# Tuning a minibinder against the Obg G domain

The target is the OBG-type G domain of the GTPase Obg from Thermoanaerobacter sp.

Target sequence: ADVGLIGFPNAGKSTLLASCTRAKPKIANYPFTTLTPNLGVVEHKGKSFVMADIPGLIEGAHRGEGLGHDFLRHIERTKMLIHVVDVSASEGRDPIEDFEKINEELKLYSERLLTLSQIVAANKIDIQSGKENFPAFEKEIKKRGYEVYPISALTKVGIDKLLDKTIEILS

Starting minibinder: MTIREQIEDNEYELRRLARRGDMFGISDVLMELLDLERRAFEEGNDDDIRYAERVESEVDRELERLRAQ

Co-folded model of the target and the binder:
């Protein structure tokens, strides 16, 4: 995959992938893991790339589970990351803590993935609390050196600007 | 090799792997087909895009069948 989606479960990664892809996302199976990544081709303004929702990549590394050689081979092709964060706090979680935890797990998994460009998709701004929380979240994420884009994967708001930046980084 | 020829090769390989029940080999085929579809988009070749997507649909059906076993 050219672009990897990272983030907590229920942050909206699968919804974002489905919103972006031309055809229904496809599911892959790999040995020695229960991970079933979803993948699809995204076309945006005459450019195209493969995007993957890689559920449990971080969870598997954290628990010390082997990710299987075949699975690791496929993530080696990743060129950048989109970190999807639920800013609505609907699960009672702090979005900043979520962001930090995922990056801590990524660091434990792969130094190479840490070196990739990472942009942040602040998801669920269609929910009032997400809309209210976004300005403070944006300020904090930018202070840490990341670009952040408010989106709603469900209603497809903000996705064009997120993909504009994505193709800029891939080119 | 052309994108079409590579899709054809992957379609043949899919059938071979499906007969063996090799889900992991089929998943590798899926990854190749997605890359080929992306490249077909870049060339604006609608016929190759549709062909890749048809074989991807066959991948979906074969993996679903094998998961049910």
């Amino acid at each position: 995959a050219d672009v990897g989606l990272i983030g907590f479960p229920n942050a909206g990664k699968s919804t974002l992938l489905a919103s972006c892809t031309r055809a229904k996302p496809k599911i892959a199976n790999y040995p020695f893991t229960t991970l079933t990544p979803n993948l699809g081709v995204v076309e945006h303004k005459g450019k195209s790339f493969v995007m993957a929702d890689i559920p449990g990549l971080i969870e598997g590394a954290h628990r010390g589970e082997g990710l299987g050689h075949d699975f690791l081979r496929h993530i080696e092709r990743t060129k950048m990351l989109i970190h999807v964060v639920d800013v609505s706090a609907s699960e009672g979680r702090d979005p900043i803590e979520d962001f930090e935890k995922i990056n801590e797990e990524l660091k434990l998994y792969s130094e190479r993935l840490l070196t990739l460009s990472q942009i942040v998709a602040a998801n669920k701004i269609d929910i009032q609390s997400g809309k209210e929380n976004f300005p403070a979240f944006e300020k904090e994420i930018k202070k840490r050196g990341y670009e952040v884009y408010p989106i709603s994967a469900l209603t497809k708001v903000g996705i064009d600007k997120l993909l504009d930046k994505t193709i800029e980084i891939l080119s | 090799m052309t994108i079409r020829e590579q899709i054809e090769d992957n379609e043949y390989e899919l059938r071979r792997l499906a007969r063996r029940g090799d889900m992991f080999g089929i998943s590798d085929v899926l990854m190749e087909l997605l890359d080929l579809e992306r490249r077909a988009f870049e060339e604006g070749n609608d016929d190759d895009i549709r062909y890749a997507e048809r074989v991807e649909s066959e991948v979906d059906r074969e993996l679903e069948r094998l998961r049910a076993q």

All structures and changes in binding here are computed predictions, not measurements.

## The binder's second helix

Step 1 swaps F41V in binder helix 2, plus I49Y and R67S in helix 3. The starting design has no reliable docking position, so the old residues have no assignable contacts. Note on these swaps: predicted binding goes down. The variant cannot be placed either, leaving the drop unexplained.

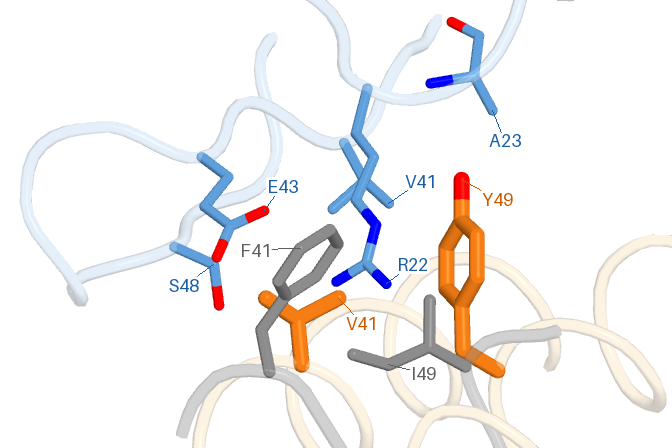
F41V and I49Y near target R22, V41 and E43, with old side chains gray, new ones orange and target residues blue. These views use one predicted model apiece and draw its polar contacts as dashes; a bond that most other predictions lack is treated as absent in the text.

Step 2 returns to the start for F24Y, L30M and R38T, all in helix 2 and without known partners. Introducing them into the binder leaves its predicted affinity about unchanged. There is still no trustworthy complex, and the start remains the current lead.

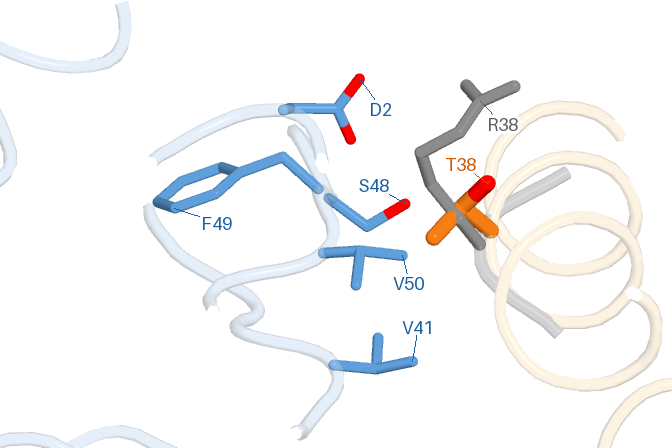
R38T beside target V41, S48, F49 and V50.

Step 3 is M31W, midway along the same unplaced helix. Against the target, this variant is predicted to perform better than the current lead, and it takes over. A defined complex appears, with binder W31 resting against target A1, L39 and H74 and hydrogen bonding to target Y30. Tryptophan probably anchors the helix by offering a broad, rigid ring and an NH donor, both of which methionine lacks.

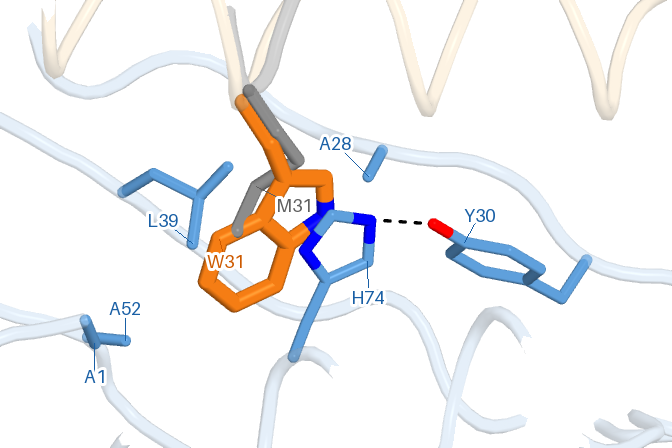
M31W among target A1, Y30, L39 and H74.

Step 4 pairs R38L with E42N. Binder R38 lies against target S48 and F49, with a backbone hydrogen bond to S48, and binder E42 bonds to that serine too. Note on the pair: modelled binding goes down. The binder no longer docks convincingly. This strand may need long polar side chains opposite it, though neither swap is isolated.

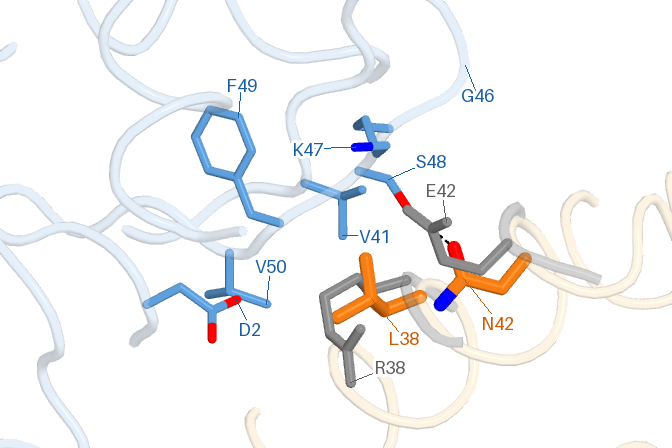
R38L and E42N facing target K47, S48 and F49.

## The target loop from K26 to T33

Step 5 makes S27N and D60E. In helix 2, binder S27 touches target A28 and Y30 and bonds to the target's N29 backbone, while D60 in helix 3 touches target K26. Introducing both greatly increases predicted affinity, and both carry forward.

Binder N27 keeps the N29 bond and Y30 contact, and binder E60 adds a hydrogen bond to the backbone of target I27. Binder M23, L63 and R67 also gain contacts, with target P31, N29 and T33 respectively. Glutamate's extra reach may help seat the binder along this loop, but the credit belongs to the pair.

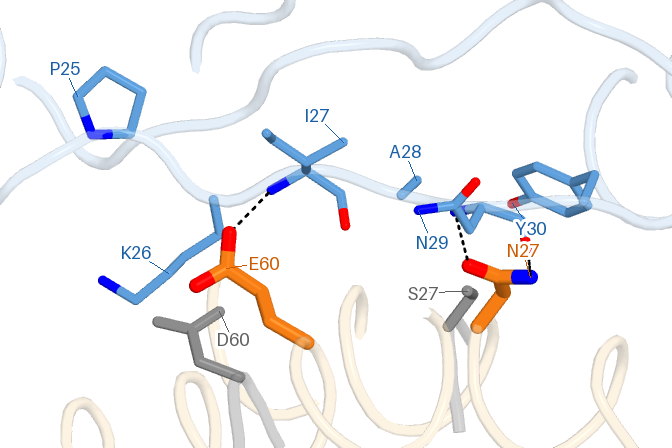
S27N and D60E along target K26, I27, N29 and Y30.

Step 6 tries M23L and R67S. Binder M23 sits on target N29 and P31. Binder R67 leans on and bonds to N29, and also bonds to the target backbone at Y30 and T33. This variant is expected to perform worse than the current lead. L23 retains only P31 and S67 only the N29 bond, suggesting that the shorter side chains cannot span the loop.

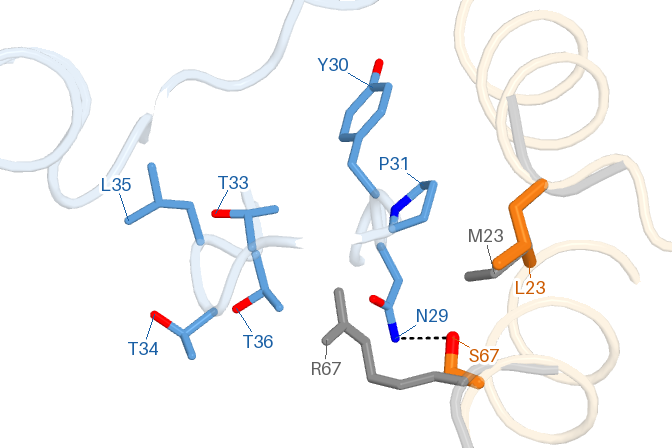
R67S and M23L near target N29, P31 and T33.

Step 7 changes that loop-binding arginine alone, with R67Q. Note on R67Q: computed binding goes down. Glutamine merely grazes target N29 and T33, and binder E42 loses its bonds to target S48, although binder L34 gains target G40. Reaching the loop's backbone carbonyls probably takes a long, positively charged donor.

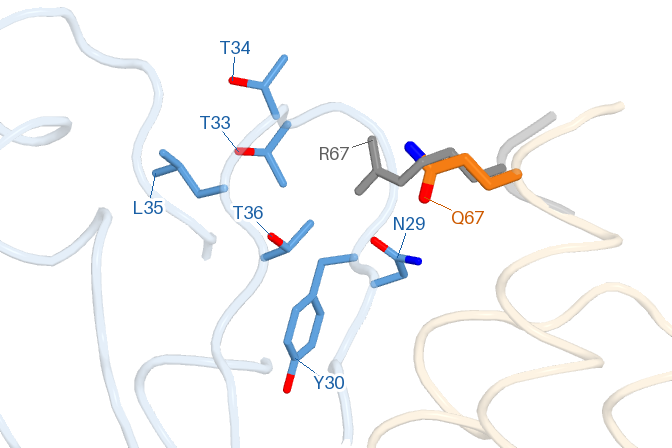
R67Q beside target N29, Y30 and T33.

Step 8 combines S57A and E60W in helix 3. Binder S57 only brushes target K26, whereas E60 rests on it and bonds to the target's I27 backbone. Introducing these swaps sharply decreases predicted affinity. No dependable binding mode remains. The likelier cause is E60W, which puts a bulky ring where an acid suited the neighboring lysine, but S57A cannot be excluded.

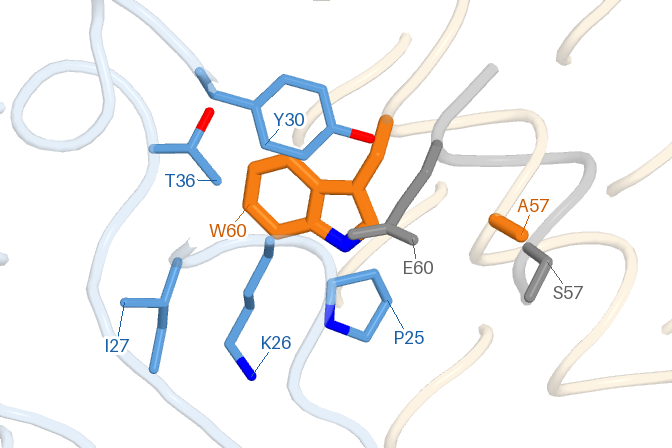
E60W and S57A near target P25, K26 and I27.

Step 9 brings N27Q, W31L and L63V. Binder N27 holds target N29 and Y30, W31 fills the site around target L39, F71 and H74, and L63 covers target A28 and N29. Against the target, this variant is predicted to perform far worse than the current lead. Its placement becomes uncertain. Leucine lacks tryptophan's surface and donor, a plausible cause that is entangled with the other swaps.

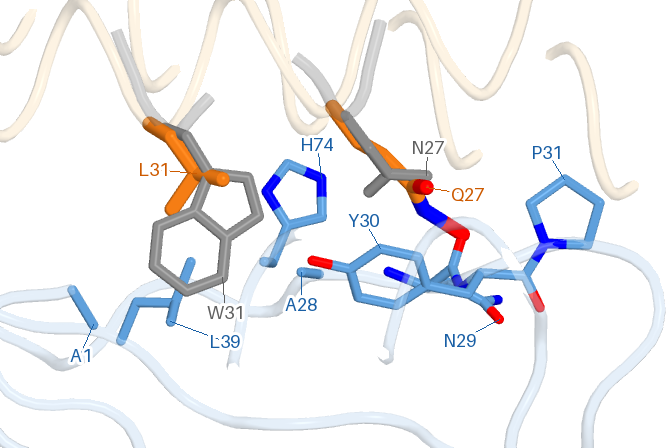
W31L and N27Q among target N29, Y30, L39 and H74.

## The target's strands and neighboring loops

Step 10 makes N27T, R38S, F41Q and I49E. Binder N27 sits on the loop, R38 on target V41, S48 and F49, and F41 on target E43 and S48, while I49 skims target R22. Note on this set: predicted binding goes down steeply.

Binder T27 keeps the loop contacts, S38 and Q41 hydrogen bond to target S48, and E49 forms a salt bridge with target R22. Salt bridges to target R77 appear too. However, binder positions 23, 34 and 38 lose some packing, and binder D28 loses its bridge to target R73. New polar contacts must compete with water, so they may not repay those losses.

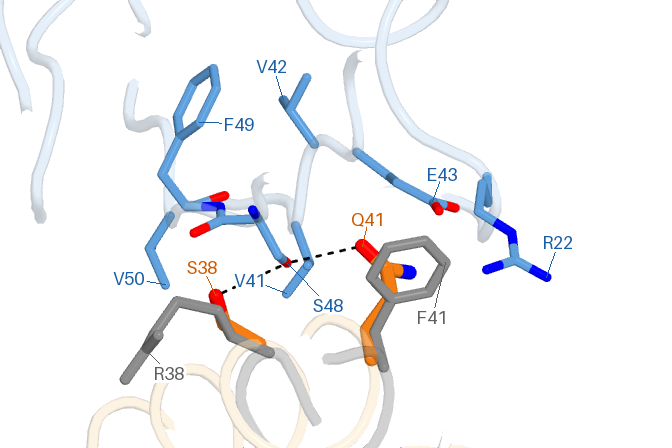
R38S and F41Q facing target V41, E43, S48 and F49.

Step 11 tests W31F, I49Y and E60Y, replacing the binder's tryptophan on target L39, its light touch on target R22 and its glutamate on target K26 and I27. Introducing the trio greatly decreases modelled affinity. The complex can no longer be placed reliably. Aromatic character alone may be insufficient, since phenylalanine cannot donate a hydrogen bond to target Y30, but either tyrosine could also be responsible.

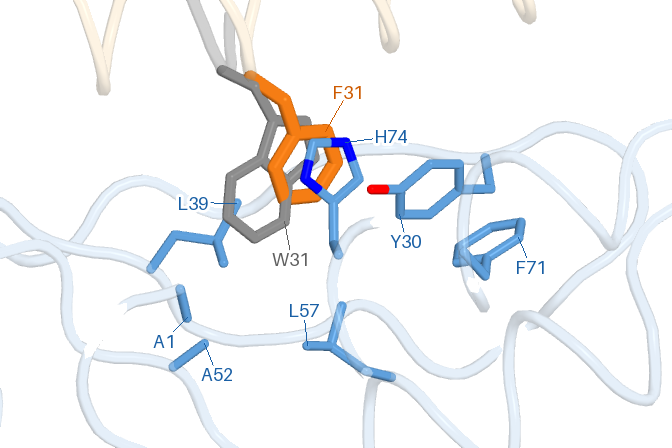
W31F among target Y30, L39, F71 and H74.

Step 12 is R67K, at the arginine that bonds to target N29, Y30 and T33. The R67K variant is predicted to perform on par with the current lead, and is not kept. Lysine preserves those hydrogen bonds, though packing on N29 goes, as does binder E53's contact with target A23. This supports the idea that length and positive charge matter here.

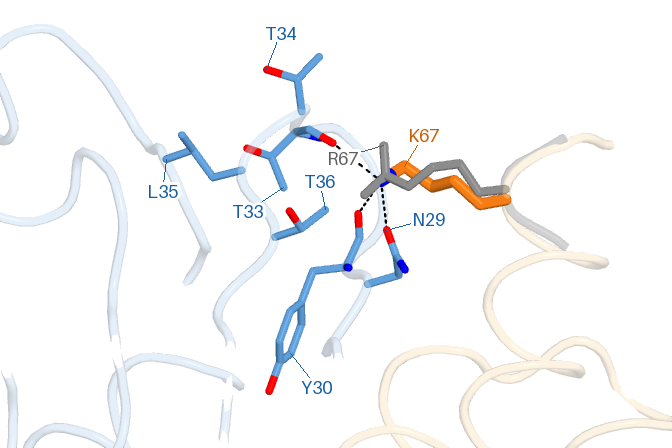
R67K beside target N29, Y30 and T33.

Step 13 combines M1P, F24Y, F41L and I49V. Binder M1 has no lasting contact, F24 lies on target Y30, P31, F32 and D70, F41 on target E43 and S48, and I49 just reaches target R22. Note on these swaps: predicted binding goes up, and all four carry forward.

Binder L41 now rests on target R22 and V41, Y24 keeps its partners except F32, and P1 and V49 add no contacts. Binder R38 and E42 lose hydrogen bonds to target S48, which E42 now leans against. Leucine may suit the nonpolar V41 surface, but the contacts single out no cause.

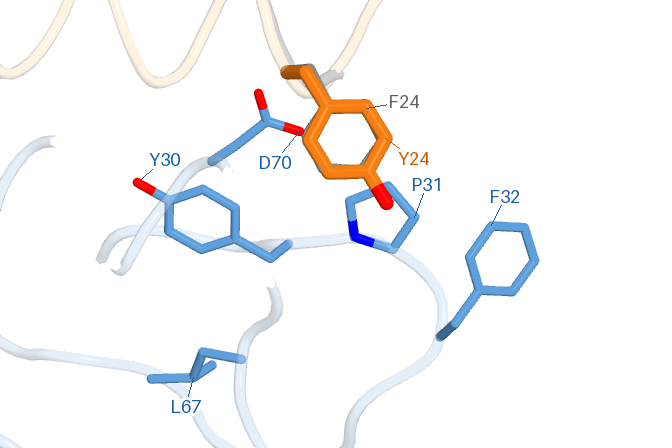
F24Y near target Y30, P31, F32 and D70.

Step 14 makes Y24D, D46S, D48N and R67K. Binder Y24 covers target Y30, P31 and D70, R67 engages target N29, and neither aspartate has a steady partner. Introducing this set decreases expected affinity. Binder D24 loses Y30 and brings negative charge close to target D70, while K67 bonds to the loop. Since R67K alone is about neutral, repulsion and lost aromatic packing are the likeliest explanation.

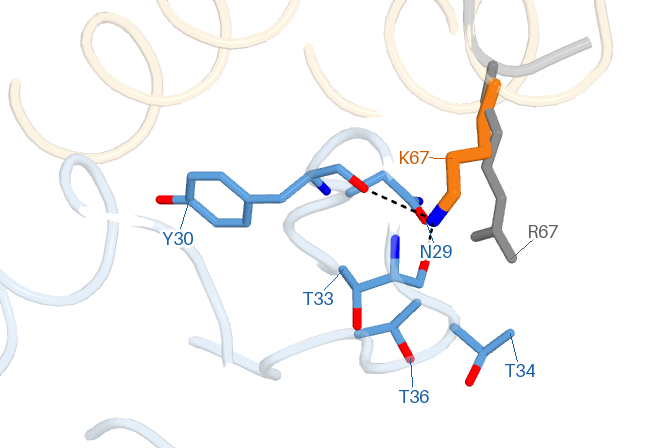
R67K near target N29, Y30 and T33.

Step 15 pairs N27M with R38H. Binder N27 bonds to the target's N29 backbone and touches Y30, and binder R38 stretches over target S48, F49 and V50. In the prediction, this variant performs far worse than the current lead. It finds no convincing position. Methionine cannot reproduce the polar side chain's bond and histidine lacks arginine's reach, so either could contribute.

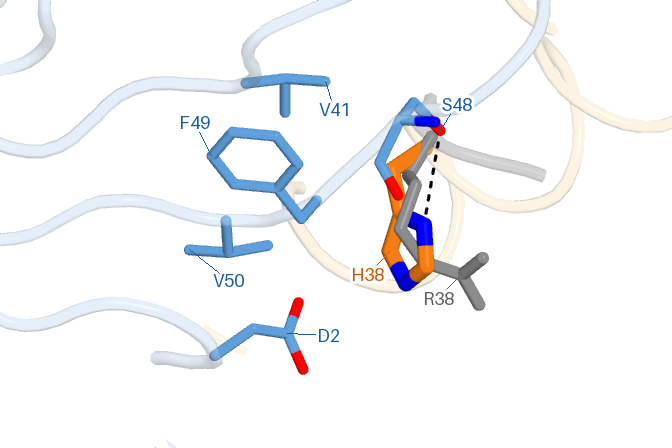
R38H facing target S48, F49 and V50.

## The interface edges and the binder's outer surface

Step 16 is T2S near the binder's N terminus with E64A in helix 3. Neither old residue contacts the target consistently. Note on the pair: computed binding goes up slightly, and both are kept. The new residues have no steady partners either, so contacts do not explain the gain.

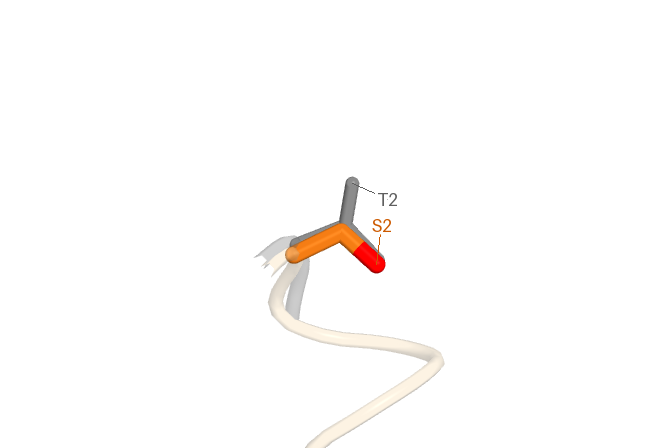
T2S, with no target residue near enough to draw.

Step 17 tries M23F and R67N, where binder M23 touches target N29 and P31, and R67 bonds to target N29, Y30 and T33. Introducing them strongly decreases predicted affinity. F23 keeps only P31, and N67 only the N29 bond, while binder E42 picks up target K47. As with serine and glutamine, position 67 loses the loop backbone, which probably accounts for part of the drop.

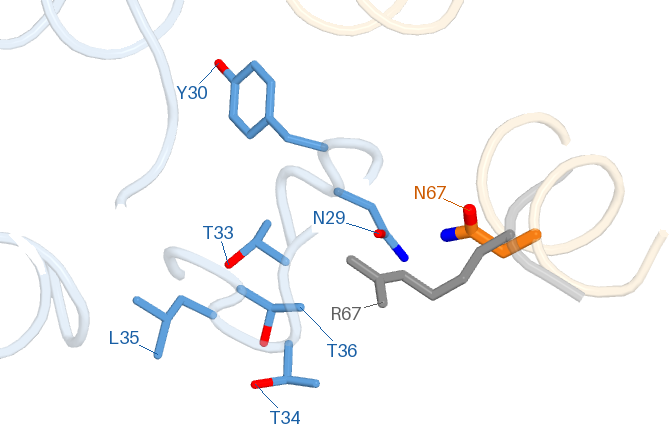
R67N beside target N29, Y30 and T33.

Step 18 is R38Y alone, replacing the arginine lying across target S48, F49 and V50. Against the target, this variant is predicted to perform far worse than the current lead. Tyrosine touches target V41, S48 and V50 but misses F49. Despite some gains elsewhere, binder L34 loses target V50 and binder L63 loses target N29. The stiff ring may shift the binder, or the missing charge may matter.

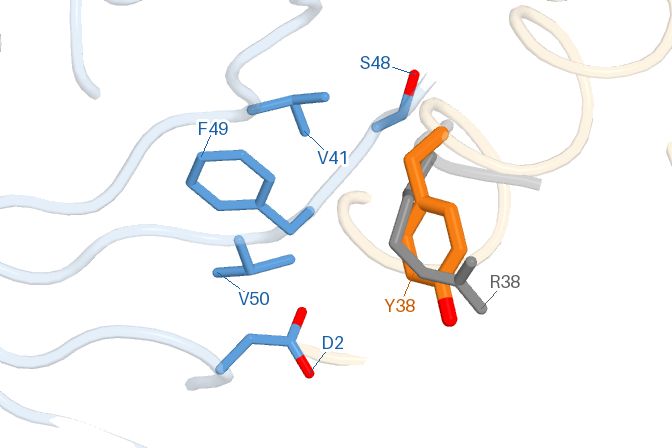
R38Y among target V41, S48, F49 and V50.

Step 19 makes D47A, V55L and R67K in helix 3. Binder D47 and V55 have no regular target contact, while R67 holds target N29, Y30 and T33. Note on these swaps: predicted binding goes up slightly, and they are kept. K67 retains arginine's contacts, and binder L63 loses target N29. With R67K about neutral earlier, the gain may come from the helix-friendly alanine and leucine, though the contacts cannot show this.

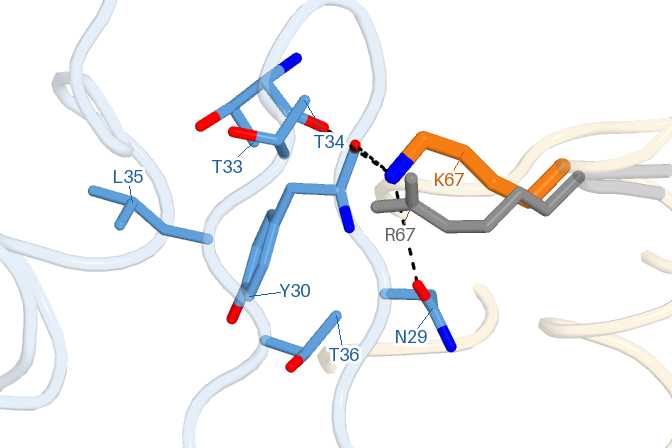
R67K alongside target N29, Y30 and T33.

## What this target wants from a binder

The step 19 design is the best overall, with far better predicted binding than the start. It carries M1P, T2S, F24Y, S27N, M31W, F41L, D47A, I49V, V55L, D60E, E64A and R67K.

Final sequence: PSIREQIEDNEYELRRLARRGDMYGINDVLWELLDLERRALEEGNDADVRYAERLESEVERELARLKAQ

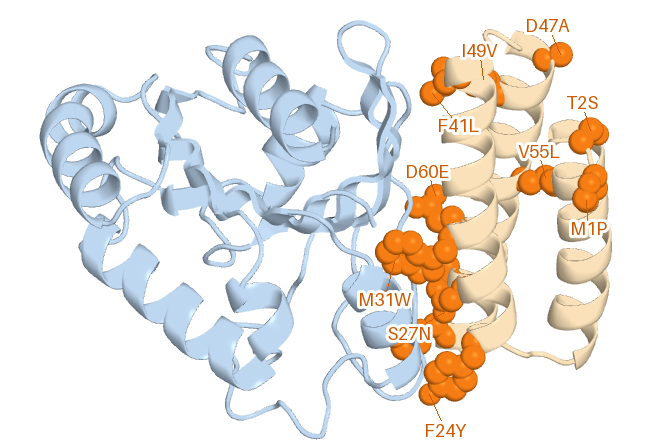
The whole final complex, with the target pale blue, the binder pale orange and side chains that differ from the start as orange spheres.

The predictions favor a tryptophan anchor at binder position 31, the only swap that improves the design unaccompanied. It ends up against target A1, L39, A52, F71 and H74, bonded to target Y30. Binder L30 and L34 extend this nonpolar surface, and binder D28 pairs with target R73.

Along the target loop, they favor side chains that hydrogen bond to backbone: asparagine at binder position 27, glutamate at 60, and lysine or arginine at 67. Methionine at 23, an aromatic ring at 24 and leucine at 63 supply the surrounding packing, while binder E56 pairs with target K26. Over the strands, they favor arginine at binder position 38 and accommodate leucine at 41.

The clearest things to avoid are tyrosine at 38 and glutamine at 67, each predicted to weaken binding by itself. Grouped swaps also argue, less firmly, against smaller residues at 31 or 38, short neutral ones at 67, aromatics at 60, and an acid at 24 beside target D70. Extra polar contacts appear to be a poor trade when they cost established packing.